The target is a Yqey-like family protein from Mycobacterium.

Target sequence: MVLAAIQTEEVSGKQAKELTDDEVLKVLARESRKRGEAAEIYTQNGRGEMAGNEHAEARIIDEYLPTPLTEAELADVVDTAIAQVAEQLGQRPHMKQMGMVMKVATEIAEGKADGARLSTAVKERL

Starting binder sequence: GKYKMTDEERRLIDRFLRYLRRYFPDAYEILKSLLDEVMEESDDDEDIVEFVLNYMDWFFDYADKYEASDEEHEEILEDFREGLEELKEELRRR

Computed backbone of the complex, before any changes:
């Protein structure tokens, strides 16, 4: 499954090429996210066995990905980002400056939290 | 006075919301909730436009750096970047 996902991406371009390590990680992260989204849909529709199958596939893919930030690490990332933006503005950022906070938080997180997770955490702390 | 959102700003924002709803539904739900909060706190369209344009600017940098893409997706992102830059330039002329 993991090898098939990598091989599919390598041949799906206009020219065959070898993917960099970063490109491989992006593909695996996308595949894991898609399985998680499918599992959620199956759960909402009462298809627990199908949801379990998707979770199992995502778990295999996750073995190849960096460990995501813990909730405590994410909170520290967001608090740090808010503090940096507050220094730039001279005051605590308001919701309308969320994009500024998101840019800093994204750099600190280094890809270990996806955009939806970062957005939720920033919203909760502003 | 109060700033009124232009038709061009509204169309870009609506296109972005539809794009997120289709391709990044979790991000769409978060952005919609945030937008509702900004609209409750402000009577001025300037705050709404500032919020969405800054969020779009972050999102496209994030997607370029961290999301896998294909040729069709890259074309959609490029169209949004062009529309965003045109709107920023138009705002500078005001």
């Amino acid at each position: 499954m993991v090898l098939a996902a990598i091989q599919t991406e390598e041949v799906s371009g206009k020219q065959a090429k070898e993917l960099t390590d970063d490109e491989v990680l992006k593909v695996l992260a996308r595949e894991s996210r898609k399985r998680g989204e499918a599992a959620e849909i199956y759960t909402q529709n009462g298809r627990g066995e199908m949801a379990g199958n998707e979770h199992a596939e995502a778990r295999i893919i996750d073995e190849y990905l960096p460990t995501p930030l813990t909730e405590a690490e994410l909170a520290d990332v967001v608090d740090t980002a808010i503090a940096q933006v507050a220094e730039q503005l001279g005051q605590r950022p308001h919701m309308k400056q969320m994009g500024m906070v998101m840019k800093v938080a994204t750099e600190i997180a280094e890809g270990k939290a996806d955009g939806a997770r970062l957005s939720t955490a920033v919203k909760e702390r502003l | 006075g109060k700033y009124k959102m232009t038709d061009e700003e509204r169309r870009l924002i609506d296109r972005f919301l539809r794009y997120l709803r289709r391709y990044f539904p979790d991000a769409y739900e978060i952005l919609k909730s945030l937008l509702d909060e900004v609209m409750e706190e402000s009577d001025d369209d300037e705050d709404i436009v500032e919020f969405v344009l800054n969020y779009m600017d972050w999102f496209f940098d994030y997607a370029d750096k961290y999301e896998a893409s294909d040729e069709e997706h890259e074309e959609i992102l490029e169209d949004f970047r062009e529309g965003l830059e045109e709107l920023k330039e138009e705002l500078r002329r005001r």

All structures and statements about binding here come from computation, not from experiment.

The first candidate carries Phe24Tyr, and the predicted interaction is undisturbed. Neither ring makes steady contact with the target from this binder loop, so the added hydroxyl has no evident partner. The starting design remains the incumbent, the best design so far.

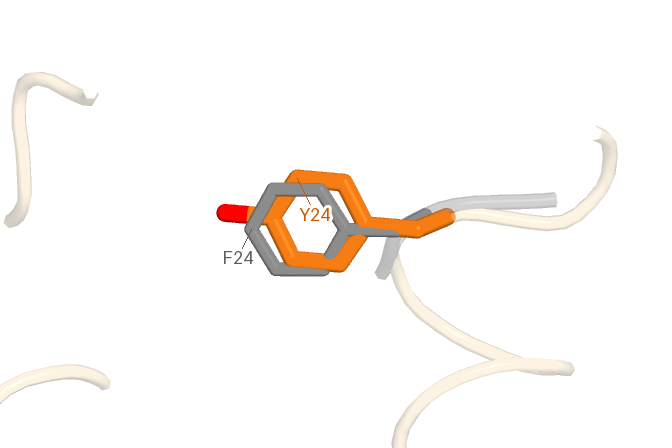
Phe24Tyr, with no target residue near enough to draw; close-ups show the old side chain in gray, the new one in orange and target residues in blue. In every panel, a dashed line is a polar contact in that particular model; some don't hold up in repeat predictions, and the text doesn't count them.

The binder with Leu34Glu is a comparable predicted hit to the incumbent. In helix 2, leucine packs against target Met95, Met98 and Lys123, and glutamate keeps all but Met98. Elsewhere, binder Glu50 gains a hydrogen bond to target Gln97, while binder Tyr55 loses its bond to target Ser119. These shifts may offset one another, and Leu34 stays.

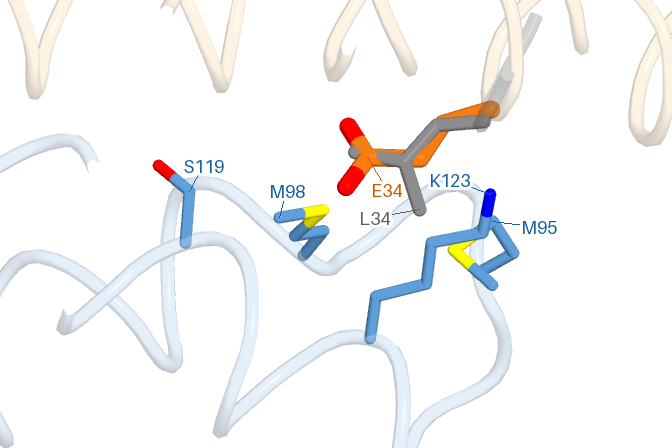
Leu34Glu with target Met95, Met98, Ser119 and Lys123.

The Glu50Leu change seems to hurt predicted binding. Glu50, in binder helix 3, lies against target Lys96, whereas leucine finds no steady contact. An acidic side chain plausibly suits the positive lysine better than a branched hydrocarbon does. The change is dropped.

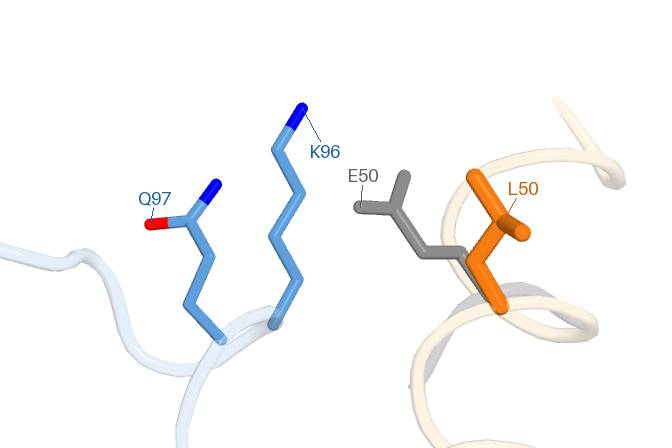
Glu50Leu with target Lys96 and Gln97.

Following Phe51Asn, the binder is predicted to bind much more weakly. The helix 3 phenylalanine rests on target Lys96 and Met98, but the smaller, polar asparagine reaches only Lys96. Binder Leu34 also loses contact with target Lys123, and binder Val38 with target Met95, although binder Asp26 now meets target Ala116. The ring appears to hold together a hydrophobic cluster around the target's methionines, and Phe51 is retained.

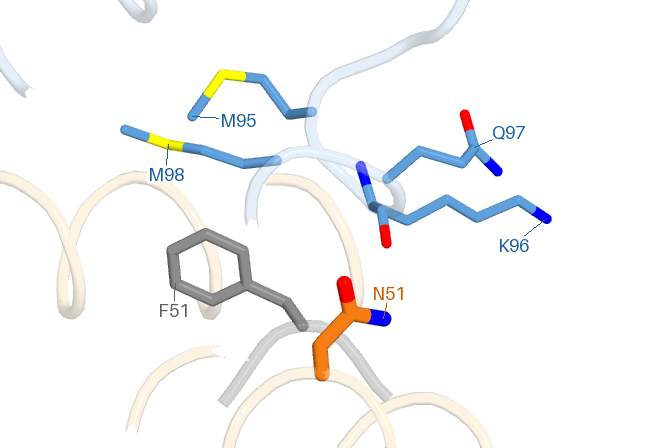
Phe51Asn with target Met95, Lys96, Gln97 and Met98.

With Asp26Ser, the modelled interaction is reinforced. The aspartate, in binder helix 2, places a negative charge close to the equally negative target Glu37. Serine instead sits against that glutamate and hydrogen-bonds to it, and nearby binder Phe24 gains contact with target Arg33. Exchanging a repulsion for a hydrogen bond is the likely benefit. This candidate becomes the incumbent.

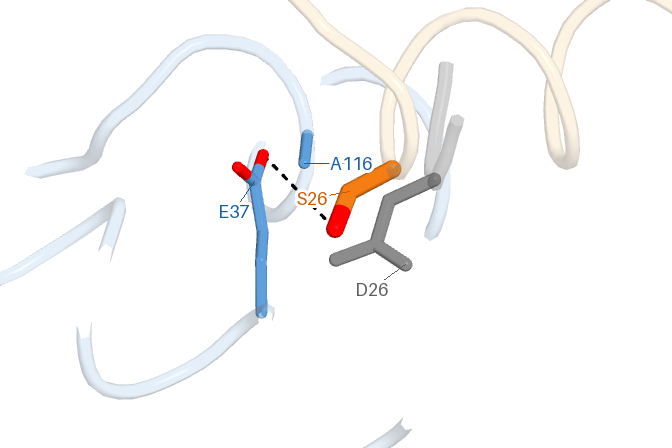
Asp26Ser with target Glu37 and Ala116.

Adding Asp47Tyr gives a stronger predicted hit than the incumbent. In helix 3, the aspartate touches target Lys96 and forms a salt bridge with it. Tyrosine gives up the charge pairing, but still packs on the lysine and hydrogen-bonds to the backbone of target Met95.

The surrounding interface also adjusts. Binder Phe51 gains contact with target Met95, and binder Tyr62 with target Thr106. In helix 2, binder Ile30 and Leu34 part from target Ser119 and Met95, respectively, and binder Ser33 loses its hydrogen bond to target Lys123. The ring and its backbone bond apparently outweigh these losses. The new incumbent carries both Ser26 and Tyr47.

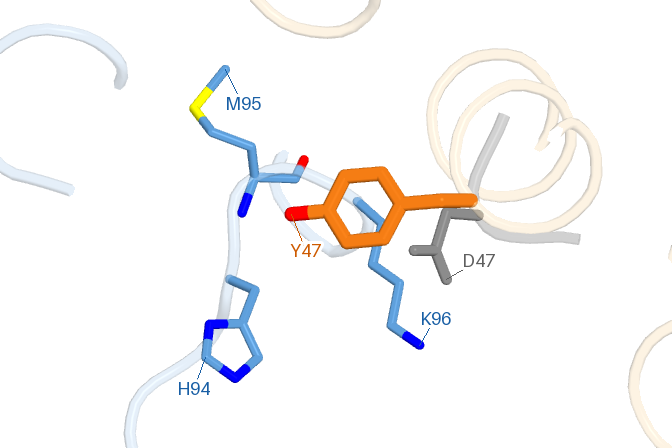
Asp47Tyr with target His94, Met95 and Lys96.

The Asp70Val change seems to do nothing to predicted binding. Neither side chain engages the target steadily from this loop position. Binder Phe24, Pro25 and Tyr62 lose their respective contacts with target Arg33, Glu37 and Thr106 at no apparent cost, which suggests that these contacts are minor. The incumbent stands.

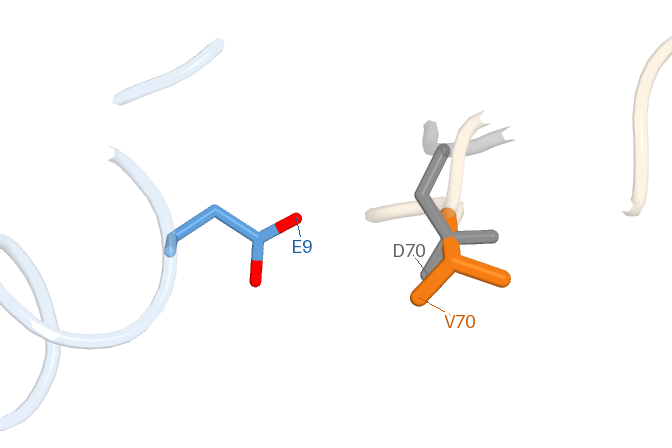
Asp70Val with target Glu9.

Following Tyr62Phe, the binder is expected to hold the target as strongly as before. Both rings pack from helix 3 against target Thr106, Asp114 and Gly115, and only the hydrogen bond to the Gly115 backbone disappears. The ring therefore seems to matter more than its hydroxyl. With nothing gained, Tyr62 stays.

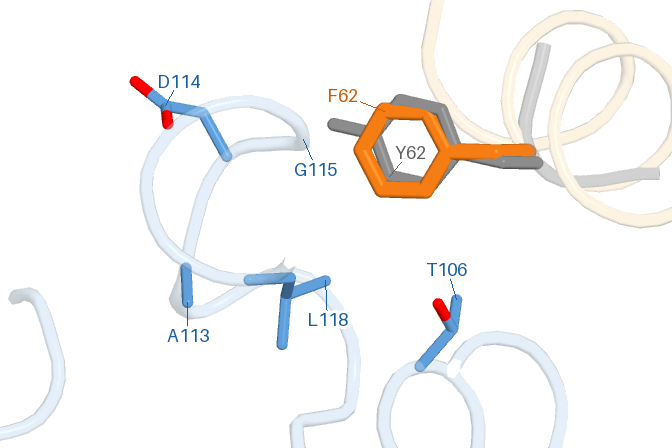
Tyr62Phe with target Thr106, Ala113, Asp114, Gly115 and Leu118.

Phe24Tyr is next applied to the current incumbent, and it leaves the computed interaction undisturbed. The loop phenylalanine now lies against target Arg33, and tyrosine does the same. Either aromatic ring can rest on an arginine, and the hydroxyl again forms no new bond to the target. Phe24 is kept.

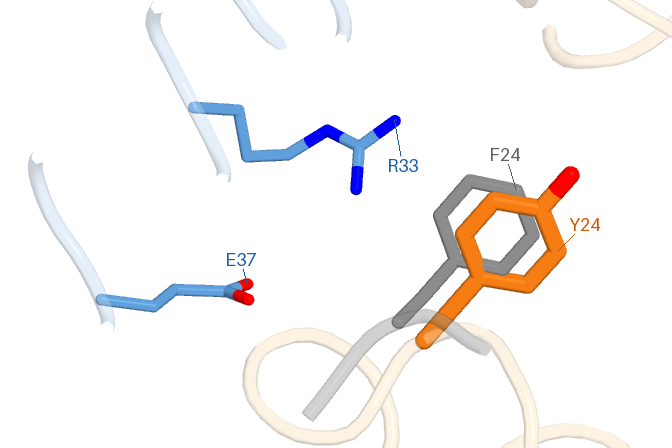
Phe24Tyr with target Arg33 and Glu37.

The binder with Glu71Met is predicted to be on a par with the incumbent. Glu71, in helix 4, touches target Lys14 and forms a salt bridge with it, whereas methionine has no steady partner. Binder Phe24, Pro25 and Asp57 also stop packing on target Arg33, Glu37 and Lys103, respectively. The salt bridge may be worth little because it involves a flexible lysine in a target loop. The change is not adopted.

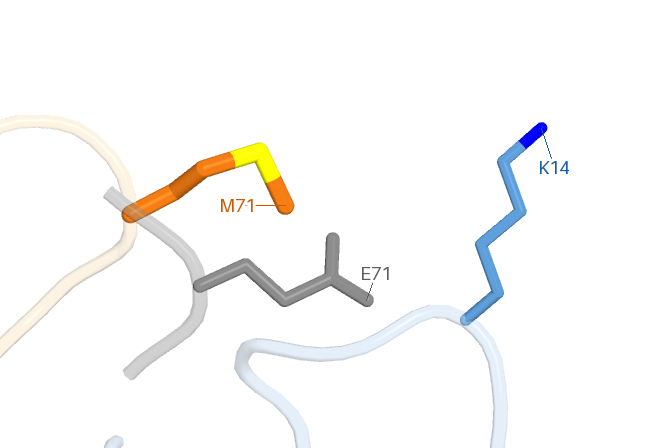
Glu71Met with target Lys14.

The Glu71Asp change appears to make no difference to predicted binding. Aspartate preserves the negative charge but is shorter, and it loses steady contact with target Lys14. This supports the view that the pairing is dispensable, and the incumbent is unchanged.

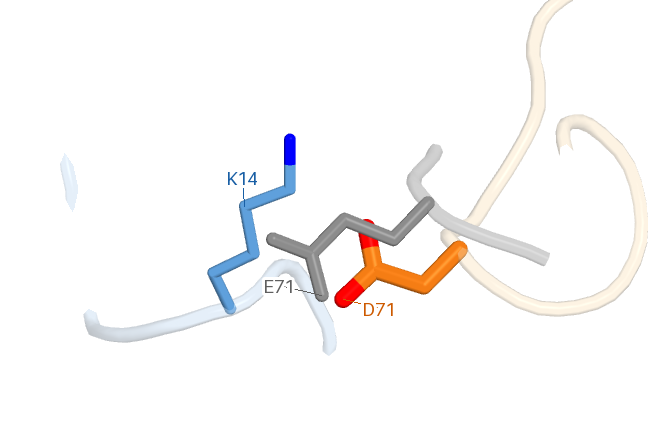
Glu71Asp with target Lys14.

Following Glu85Arg, modelled binding is about as strong as before. This helix 4 position has no steady target contact with either residue, which probably explains why even a charge reversal is tolerated. Glu85 remains.

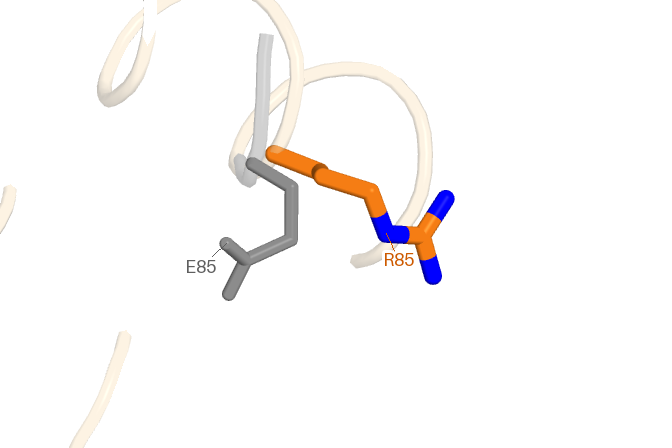
Glu85Arg, with no target residue near enough to draw.

With Glu71Tyr, the predicted interaction is essentially undisturbed. The salt bridge to target Lys14 is lost and the ring finds no replacement, while binder Pro25 and Tyr62 slip away from target Glu37 and Thr106. Methionine, aspartate and tyrosine all perform like glutamate here, so the position appears to contribute little. The incumbent keeps Glu71.

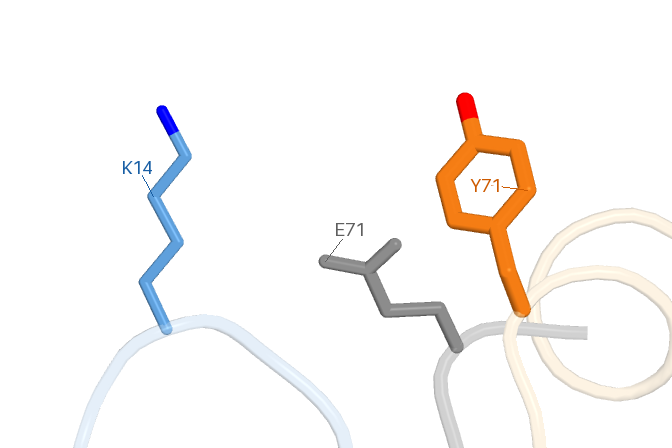
Glu71Tyr with target Lys14.

The binder with Ala68Asp is a comparable hit to the incumbent in the prediction. The loop alanine nestles against target Lys26, Val27 and Arg30. Aspartate keeps only Arg30 but forms a salt bridge with it. Binder Phe24, Pro25 and Tyr66 also lose contact with target Arg33, Glu37 and Glu110, respectively. The new charge pair may roughly compensate for the lost packing, and Ala68 stays.

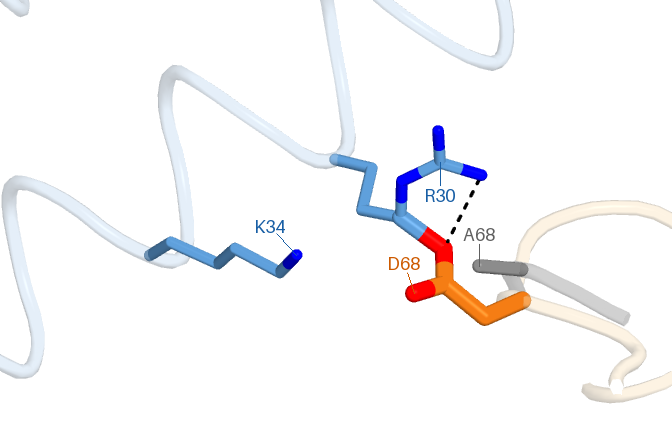
Ala68Asp with target Arg30 and Lys34, the old binder overlaid on the new pose.

The Tyr23Phe change seems to have no effect on computed binding. Either ring only grazes target Arg33 from helix 1, so removing the hydroxyl probably alters little at the interface. The change is set aside.

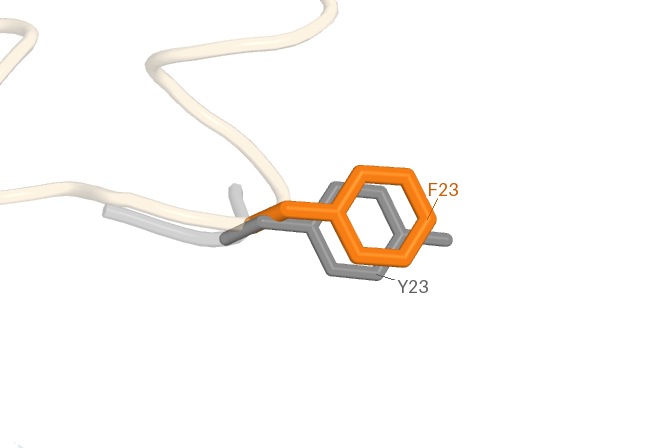
Tyr23Phe, with no target residue near enough to draw.

Following Asn54Asp, the binder is predicted to bind more weakly. Asn54, in helix 3, hydrogen-bonds to the backbone of target Lys96, whereas aspartate simply rests against target Gly99. Asparagine's amide can donate a hydrogen bond to a backbone carbonyl and a carboxylate cannot, which may explain the loss.

Binder Tyr47 also loses its bond to the target Met95 backbone, and binder Glu50 and Tyr62 stop packing on target Lys96 and Thr106. Binder Ile30 and Ser33 regain their contacts with target Ser119 and Lys123, but this apparently does not compensate. Asn54 is retained.

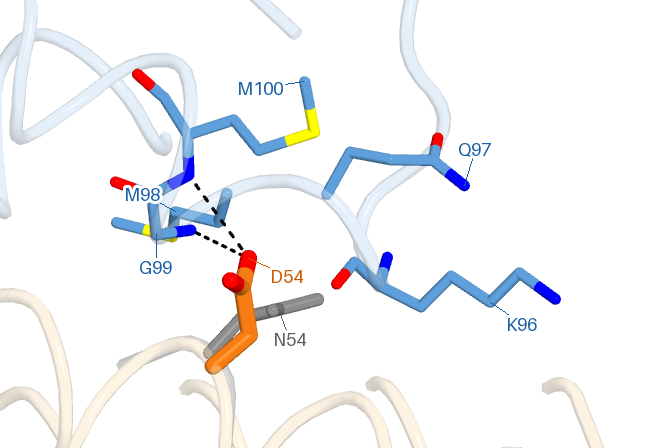
Asn54Asp with target Lys96, Gln97, Met98, Gly99 and Met100.

Due to Glu50Arg, the predicted interaction is severely undermined. In the incumbent, Glu50 both packs on target Lys96 and forms a salt bridge with it. The arginine candidate cannot be placed on the target with confidence, so its contacts are unknown. Repulsion between positive charges is a reasonable inference, consistent with the milder penalty seen earlier for neutral leucine. Glu50 stays.

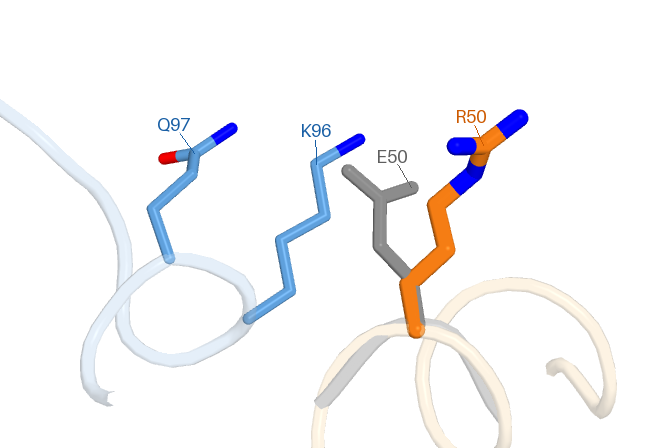
Glu50Arg with target Lys96 and Gln97, the variant overlaid on the earlier design's pose.

The binder with Tyr47Leu is a far weaker predicted hit than the incumbent. Leucine cannot make tyrosine's hydrogen bond to the target Met95 backbone, and it only brushes target Lys96. Binder Val38 and Tyr62 lose contact with target Met95 and Thr106, although binder Ile30 regains target Ser119. Hydrophobicity alone seems insufficient here, and tyrosine's reach and polar tip probably both help. The change is rejected.

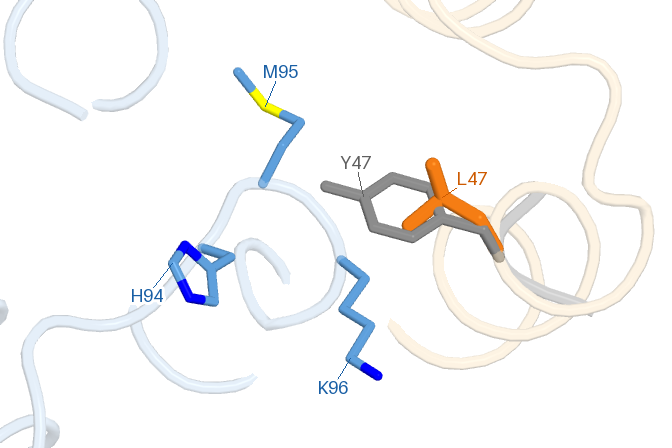
Tyr47Leu with target His94, Met95 and Lys96.

The best design overall is the incumbent carrying Asp26Ser and Asp47Tyr. It is predicted to bind far better than the starting design, and its interface is modelled with confidence.

Final binder sequence: GKYKMTDEERRLIDRFLRYLRRYFPSAYEILKSLLDEVMEESDDDEYIVEFVLNYMDWFFDYADKYEASDEEHEEILEDFREGLEELKEELRRR

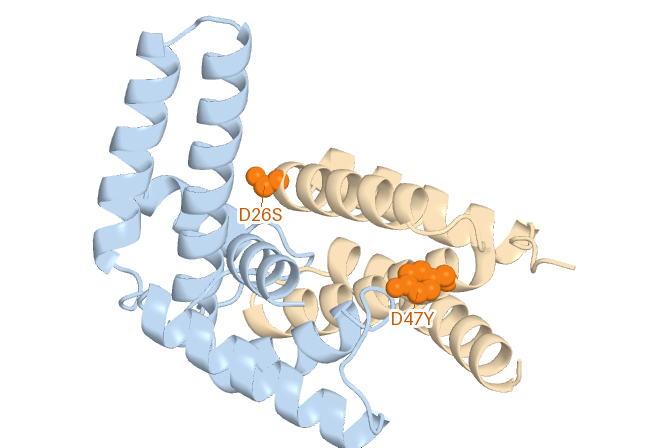
The final complex, with the target in pale blue, the binder in pale orange and the side chains changed from the start as orange spheres.

The predictions favor, above all, a close fit between binder helix 3 and target Met95, Lys96 and Met98. They prefer tyrosine at binder position 47 and asparagine at 54, both hydrogen-bonding to the target backbone, an acid at 50 to pair with Lys96, and a large hydrophobic ring at 51. In helix 2, they favor a small, neutral hydrogen-bond donor at position 26, facing target Glu37.

Other contacts complete the modelled interface, although most are untested. Binder Trp58, Tyr62 and Tyr66 cover the target surface around Met102, Thr106, Gly111 and Gly115, and phenylalanine serves equally well at 62. Binder Asp57 and Asp61 pair with target Lys103, binder Glu37 with target Lys123, and binder Glu67 with target Arg33. Binder positions 23, 24, 34, 68, 70, 71 and 85 tolerate the changes tried without predicted gain.

The predictions disfavor an acid at binder position 26 or 54, leucine at 47 or 50, a positive charge at 50, and a small polar residue at 51. Salt bridges vary in apparent value: the one to target Lys14 can go without penalty, and the one from position 47 is better traded for ring packing and a backbone hydrogen bond.